Side-chain swaps in a minibinder modelled against a flavin reductase-like protein

The target is a flavin reductase-like domain-containing protein from Gammaproteobacteria, possibly one domain of it: MTQINQHRSLRDAFGQFATGVTVVTSRGQQGQPIGLTANSFASVSLEPPMVSWCIDKSSNRFAEFERADHYTISVLTAEQQAISNLFAMRSWDDTVFDDTEWFTGPNDVPQLPDVSARFHCQTTHRYAGGDHLIIVGTVLEFESTPKAPLLFFQGEYNALK

The starting design is a 63-residue minibinder: RLLSYDELVEEVYDRYYDRIEEIAEENNLTFVDIEPYIYHGGNYIYFKFLDDDDDDVYYYIRV

Predicted complex (target, then binder):
């Protein structure tokens, strides 16, 4: 067995830090919509406005997000667990966008409706982070609507009480 | 319509069926479940297997 993952105890320790959940969307090389679920979102700067997220180098979407000049980060609500599962388990499948509502946003980037916040970004920096790439973007446009967030804690979805 | 978690698990299982069966047969394991991983922008899947010879031992294989 080459895949017994000793990182499981480290991953469990990471899971003690509760996060929100996001879906990151962009366009692939053939213009197809792409997206994946991530919980690594962080604010970086107010001036200029910047955010970061991390993508696993082994992701099926790594090459496409690495080269993307624009993307959108959508912060999911407590009602959007199914959307989180969709983009976590089928990010490789271009047809996942047939299974959920979406619309074309700025710079032709797909966006999801009914989210708690949305950040449309231009990729500014790409930093190595071990087995991940840290993507830093300048926020070109954003929207927010106060809604109960979808949380991720100890490897499971959660919600505010 | 959005698929349930169980429906998504079935679709992933169907997509990787040949690979799951190959791993199980070559290594004397029984497939148990699929675990998605979303930490740090990860979108990969762990296949959870039980050791055919030891009911208390699980193997996790990333795909």
């Amino acid at each position: 067995m080459t895949q017994i993952n000793q990182h499981r105890s480290l991953r469990d320790a990471f899971g003690q830090f509760a996060t929100g959940v996001t879906v990151v969307t962009s366009r692939g090389q053939q213009g197809q919509p792409i997206g994946l679920t991530a919980n690594s979102f962080a604010s970086v700067s107010l001036e200029p406005p910047m955010v970061s997220w991390c993508i696993d180098k082994s992701s099926n979407r790594f090459a496409e997000f690495e080269r993307a000049d624009h993307y959108t980060i959508s912060v999911l609500t407590a009602e959007q667990q199914a959307i989180s599962n969709l983009f976590a388990m089928r990010s490789w499948d271009d047809t996942v966008f047939d299974d959920t509502e979406w619309f074309t946003g700025p710079n032709d980037v797909p966006q999801l409706p009914d989210v708690s916040a949305r950040f449309h970004c231009q990729t500014t920096h790409r930093y190595a982070g071990g087995d991940h790439l840290i993507i830093v973007g300048t926020v070109l446009e954003f929207e927010s609507t106060p809604k109960a967030p979808l949380l991720f804690f100890q490897g499971e979805y959660n919600a505010l009480k | 319509r959005l698929l349930s978690y169980d429906e998504l698990v079935e679709e992933v299982y169907d997509r990787y069926y040949d690979r799951i069966e190959e791993i199980a047969e070559e290594n004397n394991l029984t497939f148990v479940d699929i675990e998605p991983y979303i930490y740090h922008g990860g979108n990969y899947i762990y296949f959870k297997f039980l050791d055919d010879d030891d009911d208390d031992v699980y193997y996790y294989i990333r795909v």

The site includes the target's N-terminal tail, a helical stretch around M89, and a patch containing F14, T37, H132 and F152. The binder meets it with an N-terminal loop, a helix and three strands. All structures and outcomes here come from calculation and are untested by experiment. Each mutant is made from, and compared with, the best design so far. Residues belong to the binder unless labelled as the target's.

I61V leaves the prediction about the same and is not kept. In the third strand, isoleucine only grazes target Q3, while the shorter valine rests against target I4.

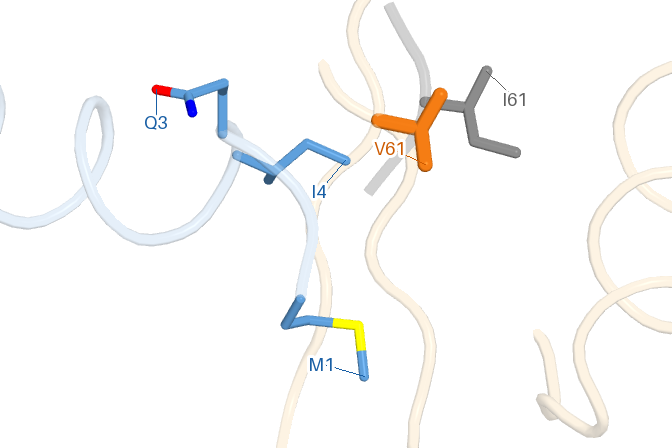
The I61V swap beside target M1, Q3 and I4, with the old side chain gray, the new one orange and target residues blue. The close-ups each come from a single predicted structure, whose polar contacts are dashed; only those that persist from model to model count as bonds in the text.

R19E/H40K comes out ahead in the prediction and becomes the best design so far. In the helix, R19 has no steady partner, whereas E19 touches target M1 and hydrogen-bonds to its backbone. In the loop after the first strand, K40 trades histidine's contact with target F14 for target S40, still meeting target N39 and H132. The pose shifts, bringing Y16 and I23 against target M1. Neither swap can be credited alone.

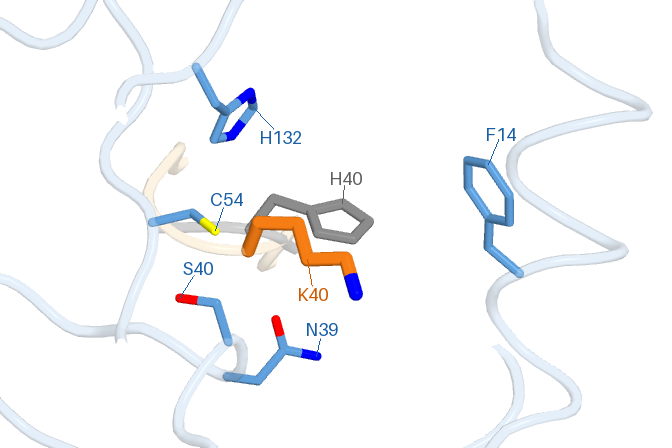
H40K near target F14, N39, S40 and H132.

E19Y/I38L/Y44R is disfavored by the calculation and is dropped. No reliable binding pose emerges. Before the swaps, E19 holds target M1, Y44 hardly reaches target D56, and I38 in the first strand nestles among target T37, A38, N39, F152 and Y157. Disturbing that close fit is one possible cause.

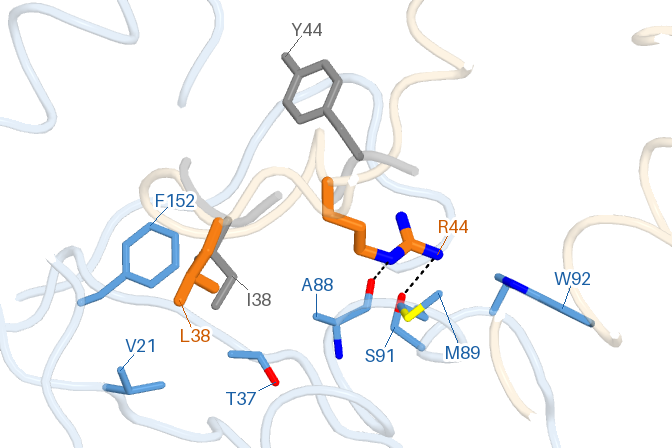
I38L and Y44R with target T37, M89, W92 and F152.

I38F/Y39E is predicted to bind worse, and the model cannot place it with confidence. The pair puts a bulkier ring at position 38 and a charge where Y39 lay against target F14 and H132. Either could be unsuited to these largely aromatic surroundings.

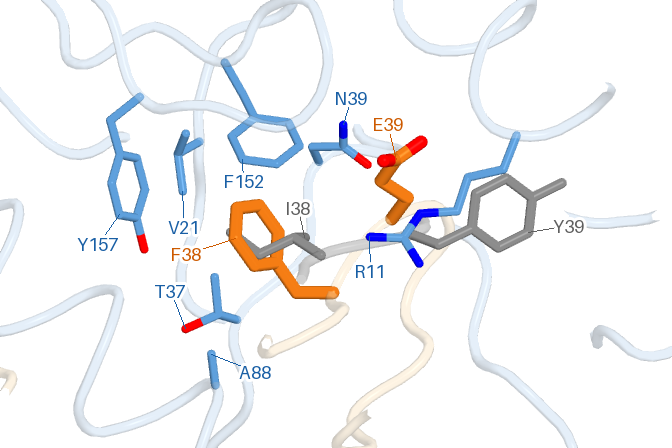
I38F and Y39E with target R11, T37, F152 and Y157.

E11K/G42A is predicted to be tolerated, without a gain, and is not kept. The helix's salt bridge from E11 to target R90 gives way to a close approach of like charges, and A42 now touches target D56. The salt bridge appears dispensable, although new contacts elsewhere may compensate.

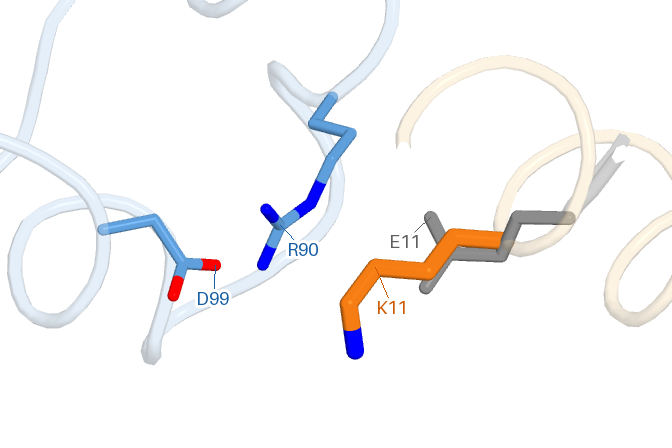
E11K near target R90 and D99.

L3P is favored by the calculation and is carried forward. In the N-terminal loop, leucine lies against target D99, while proline meets target L86. The ring finds a nonpolar partner and may also stiffen the loop.

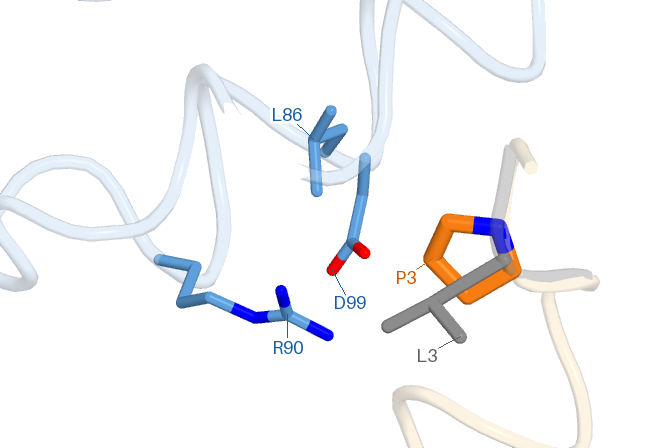
L3P with target L86, R90 and D99.

K40A/N43D/Y60N makes little predicted difference and is set aside. A40 keeps the backbone bonding to target N39 and extends it to target S40, while N60 retains the backbone bond to target T2. D43 loses asparagine's hydrogen bond to the backbone of target T37. Positions 40 and 60 seem to work largely through their main chains.

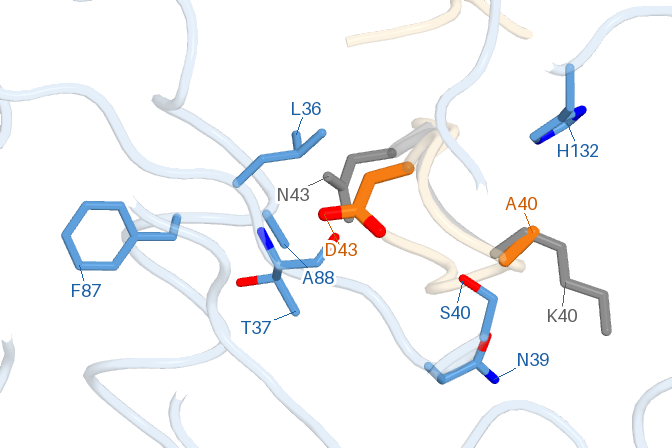
K40A and N43D near target T37, N39, S40 and H132.

I23T/G42H comes out behind in the prediction. The smaller, polar T23 nearly loses target M1, and the contact of Y16 and hydrogen bond of E19 with that residue disappear. H42 presses against target D56, which glycine only skims. A looser hold on the tail or crowding at position 42 could be responsible.

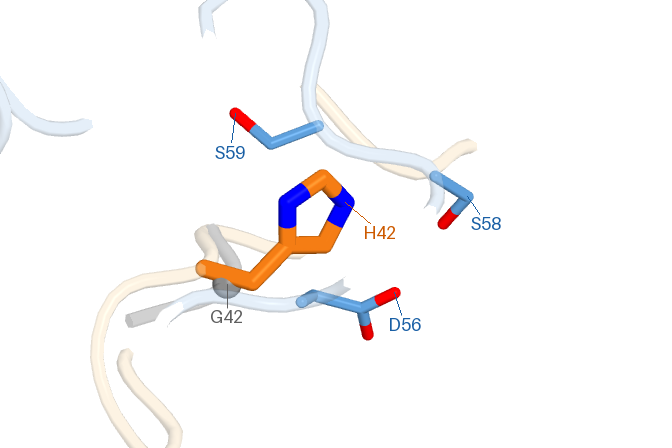
G42H beside target D56, S58 and S59.

For Y59K the predicted effect is neutral, and tyrosine stays. Its ring in the third strand covers target M1, T2 and Q3, whereas lysine touches target I4. Y16 and E19 let go of target M1, but K59's design gains a salt bridge from R62 to target D131, which may offset the loss.

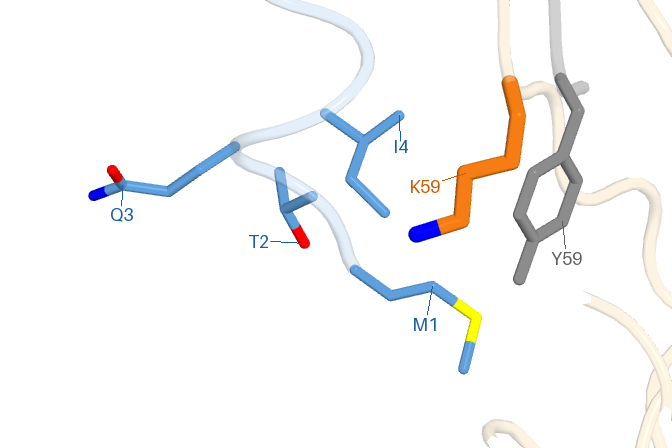
Y59K along target M1, T2, Q3 and I4.

G41I is predicted to be damaging. Glycine in this loop forms backbone hydrogen bonds with target C54 and D56. Isoleucine replaces them with side-chain contacts to target C54, I55 and H132, and Y16 and E19 lose target M1. The branched side chain probably prevents the close approach that backbone pairing needs.

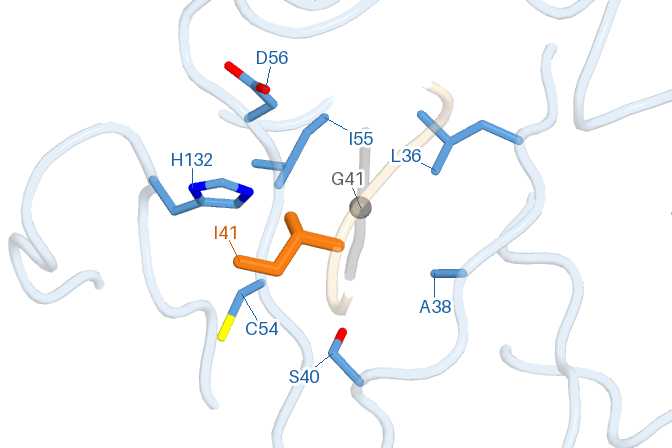
G41I among target C54, I55, D56 and H132.

V9A/Y59A comes out about level in the prediction and is not adopted. Position 9 in the helix only brushes target M89 with either side chain. A59 keeps target M1 but loses target T2 and Q3. As with lysine, a ring at position 59 appears optional.

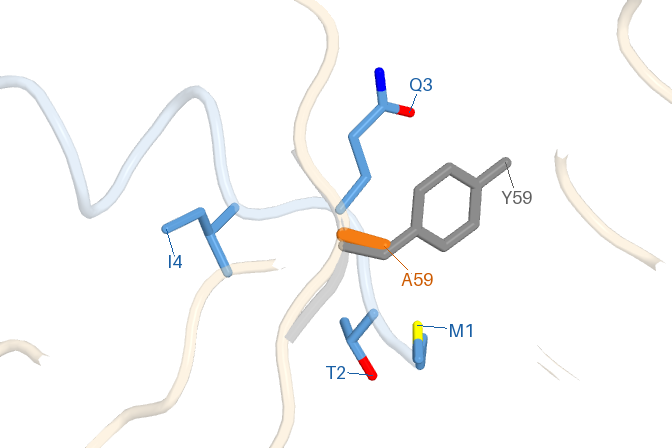
Y59A along target M1, T2, Q3 and I4.

L2S has no clear predicted effect, so leucine remains. Serine gives up nonpolar contacts with target A82, I83 and T100, but keeps the main-chain bond to target D99 and adds a hydrogen bond to that residue's backbone. The exchange seems roughly even.

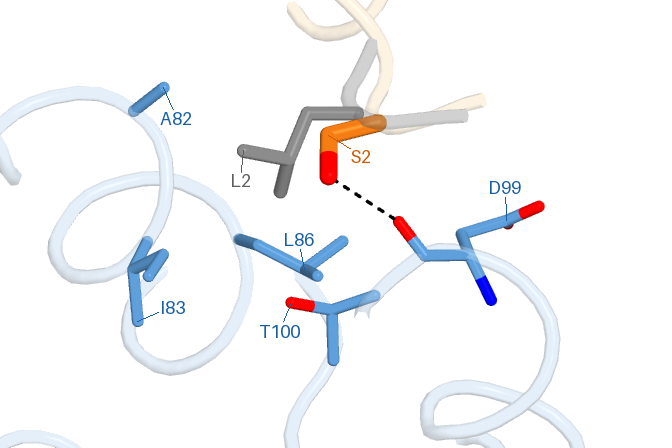
L2S near target A82, I83, D99 and T100.

Y39F is predicted to bind better and joins the best design so far. The ring still lies against target F14 and H132, and a backbone hydrogen bond to target H132 appears. Tyrosine's hydroxyl has no evident partner here, so removing it may spare the cost of burying a polar group.

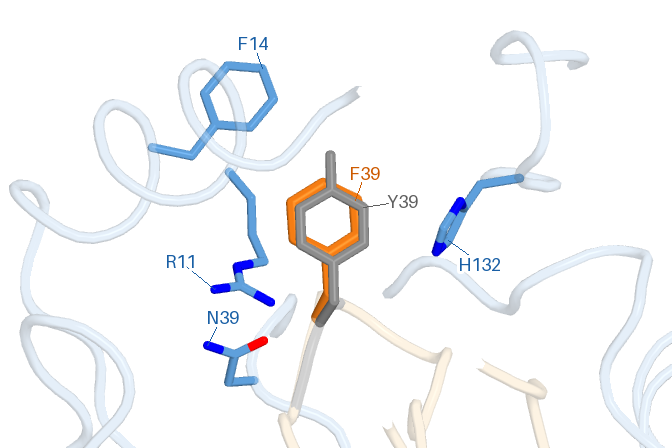
Y39F with target R11, F14, N39 and H132.

P3A falls far behind in the prediction. Proline touches target L86 and D99, while alanine loses the first and barely reaches the second. A distant salt bridge from R62 to target D56 also goes. Since proline outperforms both leucine and alanine, its rigidity and its fit against target L86 may both matter.

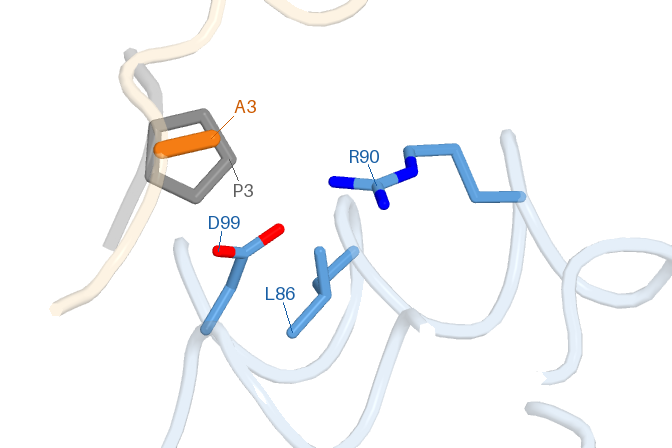
P3A with target L86, R90 and D99.

Y5F/P36L is predicted to be advantageous, and both swaps are retained. F5 in the helix keeps tyrosine's contact with target M89. In the first strand, L36 reaches target A88 as well as the M89 that proline touches. Fuller nonpolar cover of this stretch is a plausible reason, though the swaps are not tested separately.

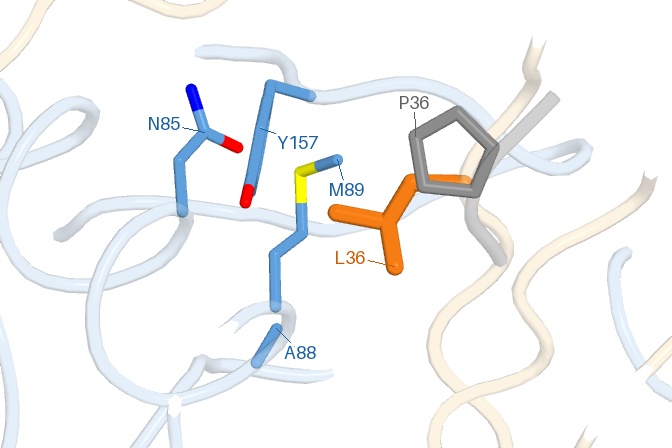
P36L near target N85, A88 and M89.

For R15Q/Y59W/R62K the predicted effect is positive, giving a new best design so far. Q15 gives up arginine's contact with target W92, W59 spans target M1, T2 and Q3 as tyrosine did, and K62 preserves the salt bridge to target D56. Elsewhere, E19 bonds to the backbone of target M1 and Y58 touches target I4. The tail may be held better, but the contacts do not single out a swap.

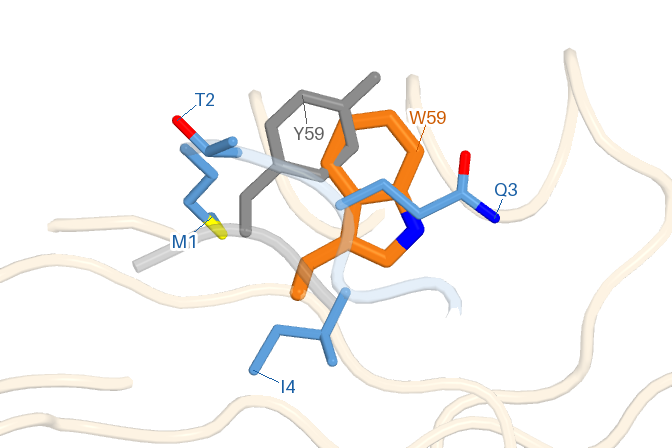
Y59W along target M1, T2, Q3 and I4.

R1K is predicted to be tolerated but brings no improvement. Arginine only skirts target D98 and D99, and lysine likewise skirts target D99, so this conservative swap has little to disturb.

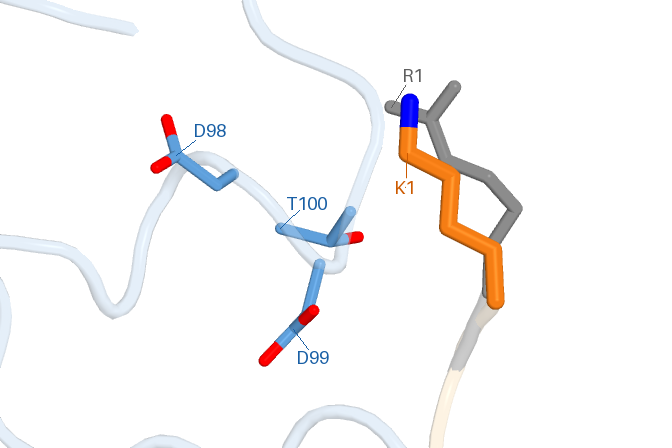
R1K near target D98, D99 and T100.

I38N/Y60Q is strongly disfavored by the calculation. Isoleucine touches target T37, N39, F152 and Y157, and the polar asparagine keeps only target F152. Q60 retains the backbone bond to target T2 and adds a hydrogen bond to target R11. Because an amide at position 60 was tolerated earlier, I38N is the likelier cause.

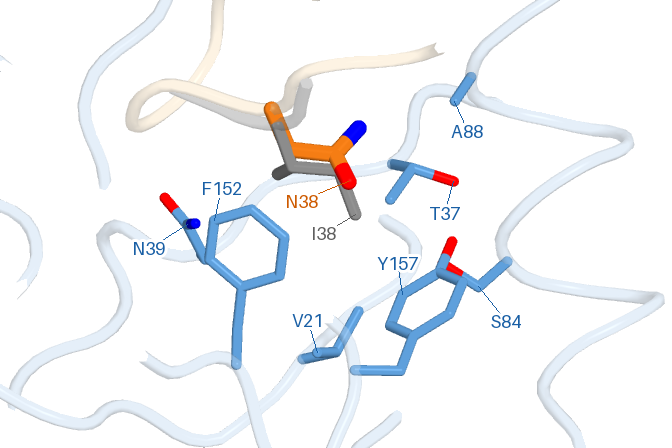
I38N among target T37, N39, F152 and Y157.

The best design overall carries L3P/Y5F/R15Q/R19E/P36L/Y39F/H40K/Y59W/R62K. It has a confidently modelled interface and is predicted to bind far better than the start: RLPSFDELVEEVYDQYYDEIEEIAEENNLTFVDIELYIFKGGNYIYFKFLDDDDDDVYWYIKV

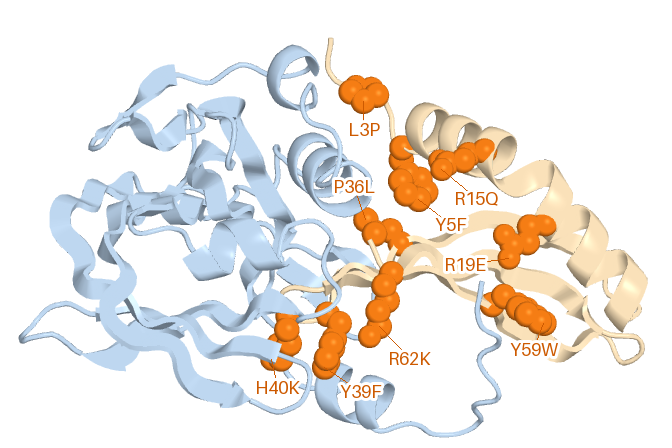
The final complex, with the target pale blue, the binder pale orange and side chains that differ from the start as orange spheres.

The predictions favor a binder that combines nonpolar contacts with backbone pairing. The central segment calls for isoleucine at 38 against target F152 and Y157, phenylalanine at 39 against target F14 and H132, and glycine at 41 to pair with target C54 and D56. The target's helical stretch is best served by proline at 3 against its L86, with nonpolar side chains at 5 and 36 around its M89. In the best design, Y16, E19 and I23 surround target M1, while Y58 and Y60 pair with the tail's backbone. Positions 1, 2, 11, 40, 59 and 61 show more latitude. The predictions argue against alanine at 3 and isoleucine at 41. They also caution against replacing I38, putting a charge at 39, or combining a polar residue at 23 with bulk at 42, although that evidence comes only from combined swaps.